# Design review: a nanobody against a TNase-like domain

The starting design was a 113-residue nanobody (VHH), modelled against a TNase-like domain-containing protein with all three CDRs and part of its framework at the interface. Every structure and binding effect here is a prediction from assessing computer-generated interfaces, not a measurement.

Target sequence: MYEYKCDITRVVDGDTVDAEIDLGFDIIFKSRIRLYGIDTPESRTSNKDEKARGKLAAKFLSDSILHADNIVVQTKLDKKGKFGRVLGVIVADDVDLNQALIDNYHAVPYTGQSKTLTAQMHQKNKEKLLELGKYEEVTD

Starting nanobody: DVQLVESGGGLVQPGGSLRLSCAASESIASSRWWAWYRQGPGEQRELVAVILRSGEAYYADSVKGRFTISRDNAKNMVYLLMSNLRPEDTAVYYCNRENEPPWGQGTQVTVSS

The two are predicted to dock like this:
């Protein structure tokens, strides 16, 4: 596992960002980073409830990044990773943001499990957000 | 290196119960989540149960209501309490943190009448 300073240039989704990764020696690697080991609701979908929760996850990530002085990515080697995309854990001022998304009910663990089980995990997060008053159900 | 040792498997009759244990060589408190997986003969490894740092747990549909995952941070242990066991639960069971190496040897569970 390697760790690199980076600047997040765009939050694409709750589990996906664009970044400029400092490789040292004045070399900047521009890449999309997929937040390793988690899944968030899709923010670019026609399903309005999923889209709304995806935007909440993305907002949580954006707010966390905005308030951070120092951001690093801890990269993972993944033979299943897509070309041009880095898998990693985003650490902002020593806070593991992948974990923070889980702790705040915006993400679930992702280990390649079935879509059915993943959907159940997201449903539990939705129920928690509703209970805490941090989400209001979107009808229609 | 983190070492994981699964134990508590065995031969059990249908309807029986077992408690699997997973001993970790390092503190489990810092991990985002822990899981139990299983692999039957000729099958792919499948997720059985997950427990988060918060204690929230999730289960595959095939075991929901019958299995309970738990963790004891003070003892560095993760457990799987299996009840009402069925022949289709026969597999080698593995614990793992965050689906990353290393993997343990696993513990065999055999449910046979």
């Amino acid at each position: 596992m390697y760790e690199y300073k980076c600047d997040i240039t765009r939050v694409v989704d709750g589990d996906t960002v664009d970044a400029e990764i400092d490789l040292g020696f004045d070399i900047i690697f521009k890449s999309r980073i997929r937040l390793y080991g988690i899944d968030t609701p899709e923010s670019r979908t026609s399903n309005k409830d999923e889209k709304a929760r995806g935007k909440l996850a993305a907002k949580f990530l954006s707010d966390s990044i905005l308030h951070a002085d120092n951001i690093v990515v801890q990269t993972k080697l993944d033979k299943k990773g897509k070309f041009g995309r880095v898998l990693g854990v985003i650490v902002a001022d020593d806070v593991d943001l992948n974990q923070a998304l889980i702790d705040n009910y915006h993400a679930v663990p992702y280990t390649g499990q079935s879509k059915t089980l993943t959907a159940q995990m997201h449903q539990k997060n939705k129920e928690k957000l509703l209970e805490l008053g941090k989400y209001e159900e979107v009808t229609d | 290196d983190v070492q994981l040792v699964e134990s508590g498997g065995g031969l059990v009759q249908p309807g029986g119960s077992l408690r699997l244990s997973c001993a970790a060589s390092e503190s489990i408190a810092s991990s985002r989540w822990w899981a139990w997986y299983r692999q039957g003969p000729g099958e792919q490894r499948e997720l059985v149960a997950v427990i988060l740092r918060s204690g929230e747990a999730y289960y595959a549909d095939s075991v929901k209501g019958r299995f309970t995952i738990s963790r004891d941070n003070a003892k560095n242990m993760v457990y799987l309490l299996m009840s009402n066991l069925r022949p289709e639960d026969t597999a080698v069971y593995y614990c793992n943190r965050e689906n990353e190496p290393p993997w343990g040897q696993g513990t065999q569970v055999t449910v046979s009448s």

Residues are numbered sequentially along each chain, not by an antibody scheme. In CDR1, R32 formed a salt bridge with target D96 and touched target Q99, while W33 lay on target P109 and T111. In CDR2, L52 met target P109, R53 met target Q99, and Y58 rested on the target's helical M121 and K124. In CDR3, N99 touched target T111, and E100 lay against target Y36 and paired with target K76. Framework residues Y37, L47 and D61 reached target T111, Q113, L117 and Q120.

## Candidate 1: W33→F/E100→Y

With W33→F/E100→Y, the complex was predicted to be more stable than the starting one. The smaller F33 ring kept target P109 and T111 and added G37. Y100 gave up the salt bridge but packed against target Y36 and K76 and hydrogen-bonded to the L77 backbone. Elsewhere, binder Y37 gained a hydrogen bond to the target T111 backbone, while binder D61 lost its bond to target Q120. Both rings plausibly fitted their loops better, though neither was tested alone. This became the current lead.

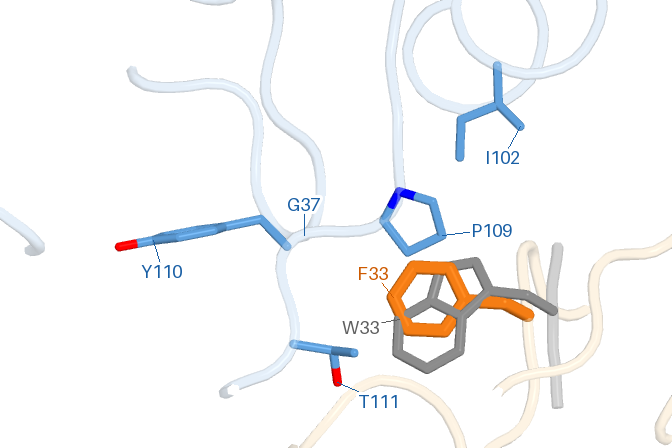
W33→F beside target G37, P109 and T111, with the old side chain gray, the new one orange and target residues blue. In every panel, a dashed line is a polar contact in that particular model; some don't hold up in repeat predictions, and the text doesn't count them.

## Candidate 2: R32→H/Y100→V

The R32→H/Y100→V binder was predicted to bind far more weakly than the current lead. Histidine hydrogen-bonded to target Q99 but lost arginine's salt bridge to D96 and its contacts with N98 and I102. Valine, short and without a hydroxyl, kept only target Y36. Lost reach at both sites probably outweighed removing the arginine's charge from near target K76.

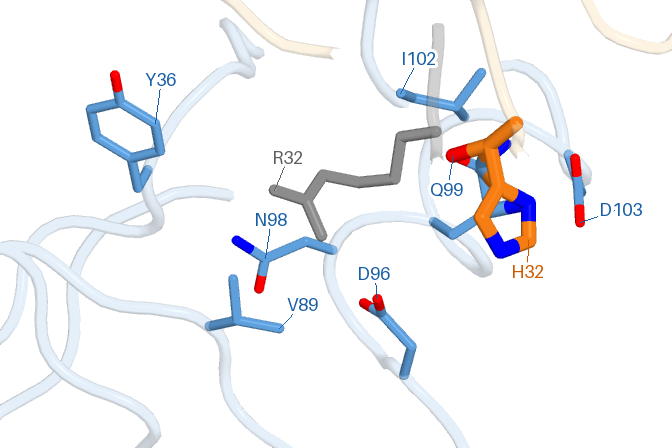
R32→H near target D96, N98, Q99 and I102.

## Candidate 3: Y58→I/Y59→V

Judged against the current lead, Y58→I/Y59→V greatly diminished predicted binding. I58 touched target L117 and M121 but no longer K124, while CDR2 position 59 only grazed target L117 before and after. Binder Y37 also lost its hydrogen bonds to target T111. A flat ring may cover this helix better than a branched side chain.

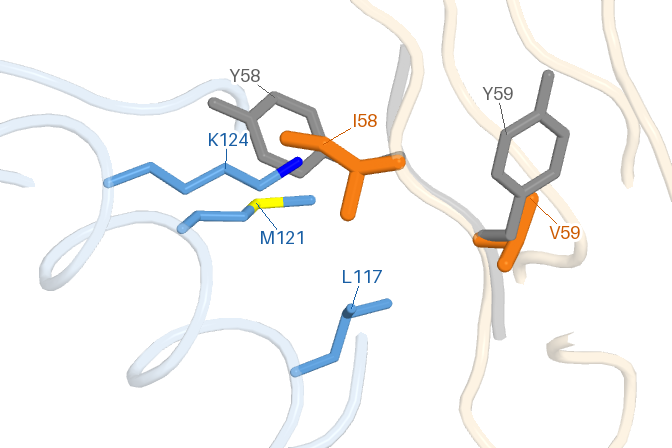
Y58→I/Y59→V beside target L117, M121 and K124.

## Candidate 4: Y58→Q/P101→L

The predicted effect of Y58→Q/P101→L was strongly negative. The candidate could not be placed reliably, so its contacts were unknown. Glutamine removed the ring from target M121 and K124. P101 had made no consistent contact, but its rigidity may have shaped CDR3.

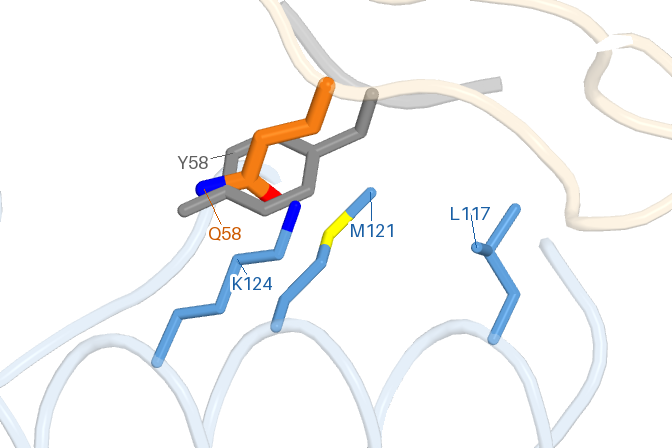
Y58→Q beside target L117, M121 and K124.

## Candidate 5: S31→D/F33→L

With S31→D/F33→L, the complex was expected to be much less stable, and no dependable binding mode emerged. S31, in CDR1, had only brushed target Q99, whereas F33 had covered target G37, P109 and T111. Losing that flat surface, or adding a negative charge nearby, could have been responsible.

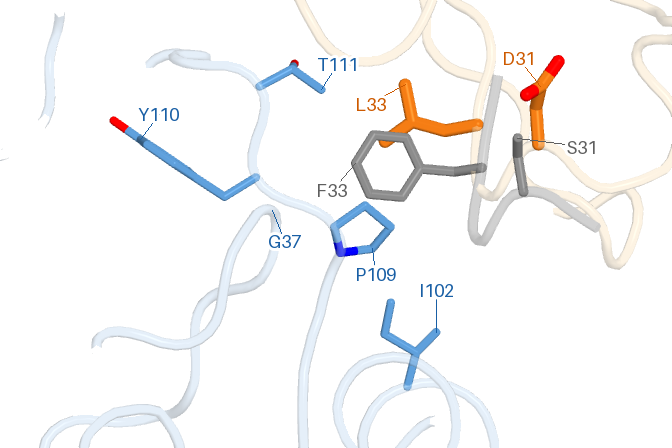
S31→D/F33→L with target G37, P109 and T111.

## Candidate 6: S31→T/V50→Y

The S31→T/V50→Y binder was computed to bind far more weakly than the current lead, and its position was uncertain. Threonine was a modest change at the interface edge. V50, in CDR2, had shared target P109 with binder F33 and L52, so a tyrosine there may have caused crowding.

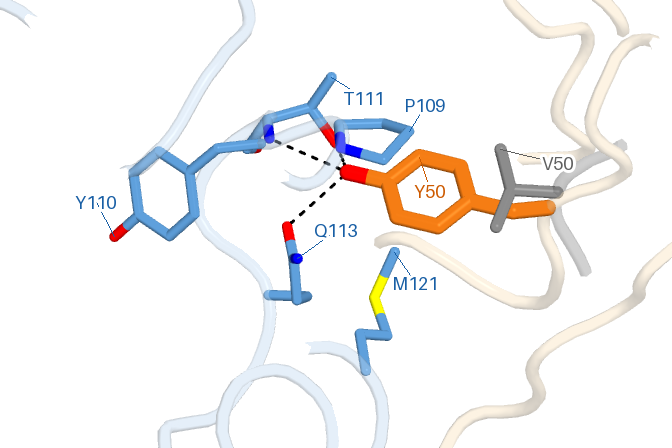
V50→Y near target P109, Y110 and T111.

## Candidate 7: R32→W/L52→F

Relative to the current lead, R32→W/L52→F sharply reduced predicted binding, leaving no trustworthy pose. Tryptophan could not replace arginine's salt bridge to target D96, and phenylalanine added bulk where leucine had met target P109. Either may have mattered.

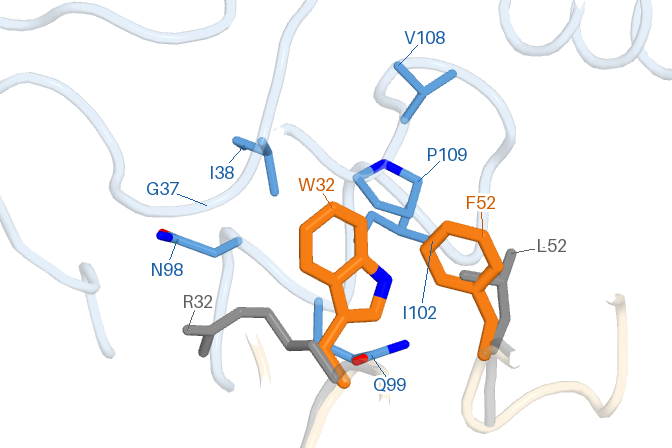
R32→W/L52→F laid onto the earlier design's pose, near target N98, Q99, I102 and P109.

## Candidate 8: Y58→I/N99→Q

The modelled effect of Y58→I/N99→Q was strongly negative, with no settled placement. Isoleucine again removed the ring from target M121 and K124. Binder N99 had touched target T111 and bonded through its backbone to target Y36, and the longer glutamine may have fitted poorly there.

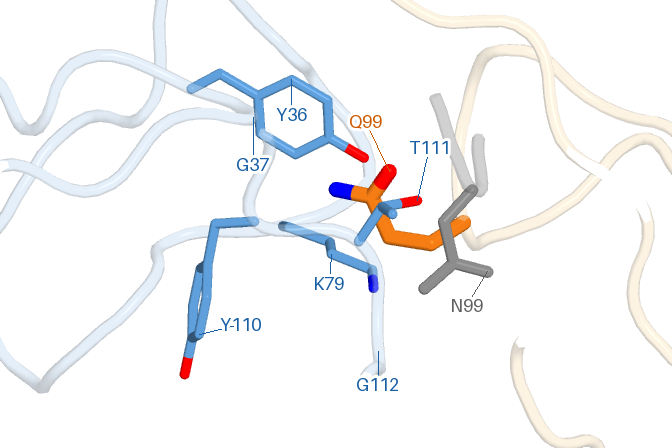
N99→Q laid onto the earlier design's pose, near target Y36, G37 and T111.

## Candidate 9: Y58→F/Y100→E

With Y58→F/Y100→E, the complex was predicted to be less stable. F58 still covered target M121 and K124. E100 regained the salt bridge to target K76 but lacked the bond to the L77 backbone, and binder F33 and V50 lost contact with target G37 and P109, respectively. The charge pair seemed a poorer fit than tyrosine, although the missing hydroxyl at position 58 could also have contributed.

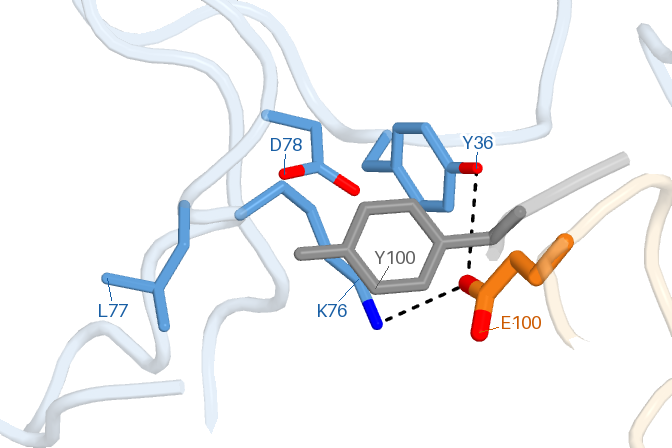
Y100→E beside target Y36, K76 and L77.

## Candidate 10: R32→I/F33→W

The R32→I/F33→W binder was expected to bind more weakly than the current lead. Isoleucine kept target Q99 and I102 but lost D96 and N98. Tryptophan, as at the start, touched target P109 and T111 without G37. Nonpolar packing apparently did not make up for these losses.

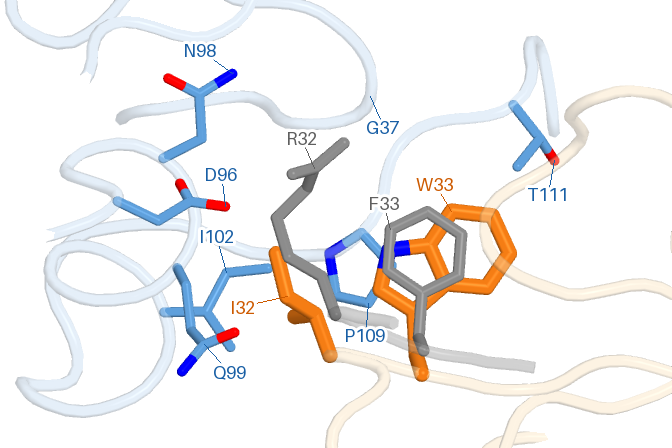
R32→I/F33→W near target G37, D96, Q99, I102 and P109.

## Candidate 11: Y59→L/Y100→K

Compared with the current lead, Y59→L/Y100→K greatly weakened predicted binding and gave no reliable pose. Y59 had hardly met the target. Lysine replaced the ring lying on target Y36 and K76, and its positive charge may have repelled K76.

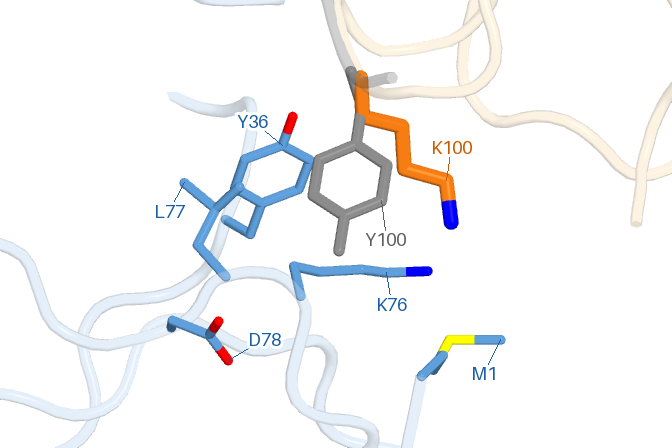
Y100→K near target Y36, K76 and L77.

## Candidate 12: Y100→F/P101→A

The computed effect of Y100→F/P101→A was strongly negative, and the binder's placement was unresolved. Phenylalanine kept the ring but lacked the hydroxyl that probably bonded to the target L77 backbone. Alanine may also have loosened CDR3, so the hydroxyl's value was not isolated.

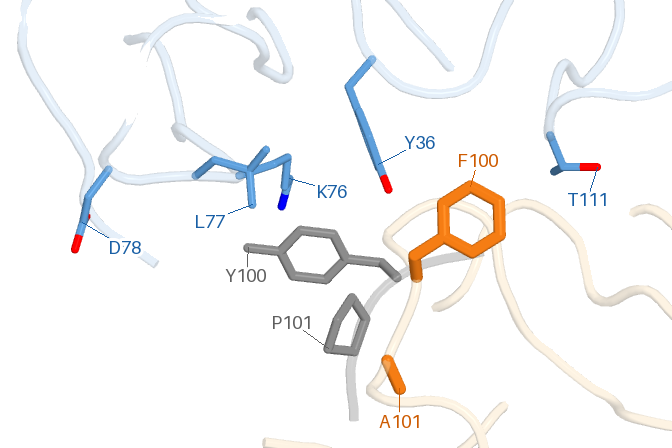
Y100→F/P101→A near target Y36, K76, L77 and T111.

## Candidate 13: F33→G/E56→D

With F33→G/E56→D, the complex was predicted to be far less stable, without a credible pose. Glycine removed the whole side chain covering target G37, P109 and T111, which seemed the likelier cause. Aspartate also shortened a CDR2 residue that had touched target K124.

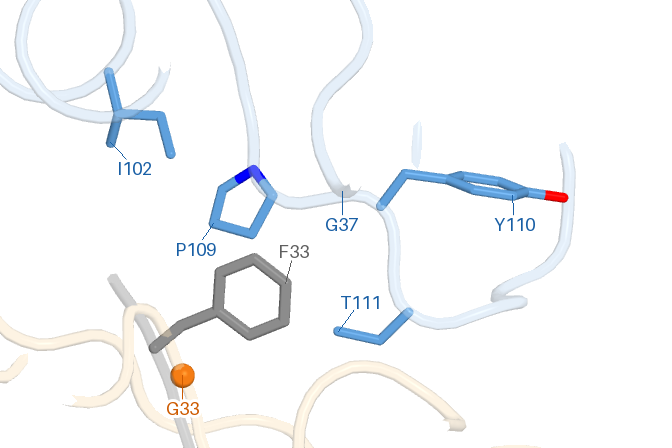
F33→G beside target G37, P109 and T111.

## Candidate 14: E56→Q/Y100→K

The E56→Q/Y100→K binder was predicted to bind much more weakly than the current lead and could not be positioned with confidence. Glutamine removed a negative charge beside target K124. A second large loss involving binder K100 was consistent with repulsion from target K76, though neither case tested it alone.

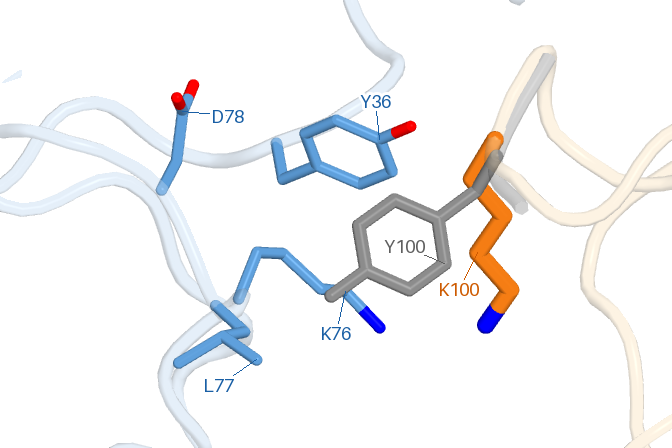
Y100→K with target Y36, K76, L77 and D78.

## Candidate 15: R53→Q/N99→G

Judged against the current lead, R53→Q/N99→G greatly improved predicted binding. Both new residues made less contact: Q53 only skimmed target Q99, and G99 barely met target Y36 and T111, losing the backbone bond to Y36. Elsewhere, binder R32 gained packing on target D96, binder Y37 exchanged its bond to the target T111 backbone for packing, and binder D61 recovered its bond to target Q120. Binder E56 left target K124.

The contacts did not clearly explain so large a gain. Glycine may have let CDR3 settle, or removing a positive charge may have helped. Both substitutions were carried forward as the current lead.

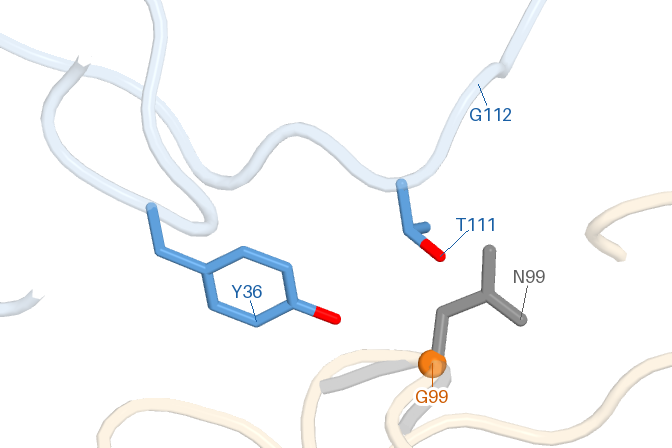
N99→G beside target Y36, T111 and G112.

## Candidate 16: L52→M/Y58→W

The predicted effect of L52→M/Y58→W was negative relative to the new lead. M52 still touched target P109, W58 added target Q120 to M121 and K124, and binder Q53 gained a hydrogen bond to target Q99. However, binder D61 lost its bond to Q120, and binder Y100 lost its packing on target L77. The larger ring may have nudged the binder out of position.

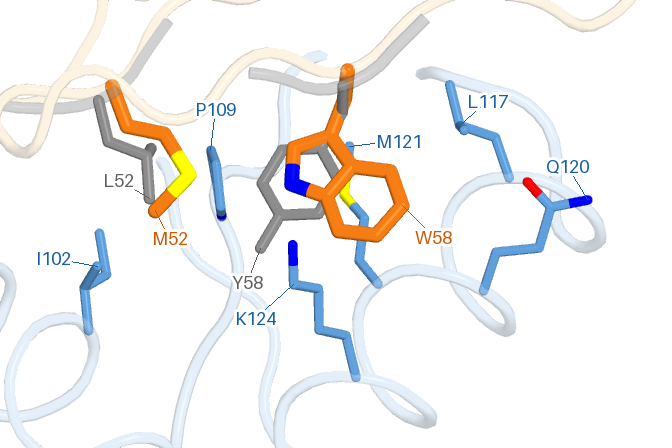
L52→M/Y58→W near target P109, Q120, M121 and K124.

## The final design and what the target wants

The best design was candidate 15, carrying W33→F/R53→Q/N99→G/E100→Y. It was predicted to bind far better than the start, with a confidently modelled interface.

Final nanobody: DVQLVESGGGLVQPGGSLRLSCAASESIASSRFWAWYRQGPGEQRELVAVILQSGEAYYADSVKGRFTISRDNAKNMVYLLMSNLRPEDTAVYYCNREGYPPWGQGTQVTVSS

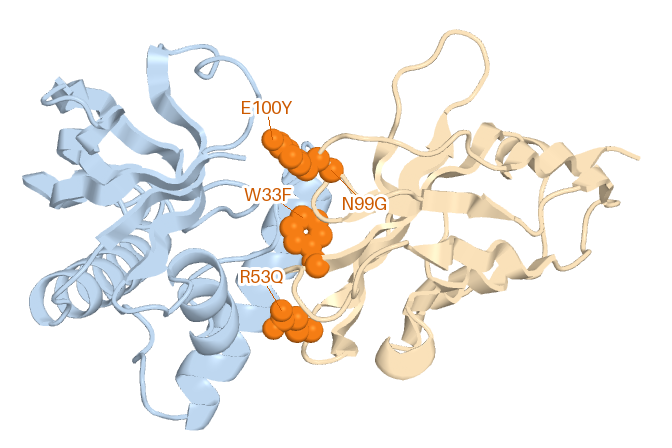
The whole final complex, with the target pale blue, the binder pale orange and side chains differing from the start as orange spheres.

Because substitutions came in pairs, preferences at single positions remain inferences. The predictions favored covering the target's G37, P109 and T111 patch with phenylalanine at binder position 33, supported by compact V50 and L52. Around it, they favored arginine at 32 to pair with target D96, tyrosine at 58 over target M121 and K124, and tyrosine at 100 to pack on target Y36, K76 and L77 and bond to the L77 backbone. Glutamine at 53 and glycine at 99 were favored together.

The final model also included hydrogen bonds from framework Y37 to target T111, from framework D61 and K64 to target Q120, and from the binder E98 backbone to target Y36. The predictions argued against extra bulk around target P109, losing the rings at binder positions 33, 58 or 100, lysine facing target K76, and replacing binder R32 or P101.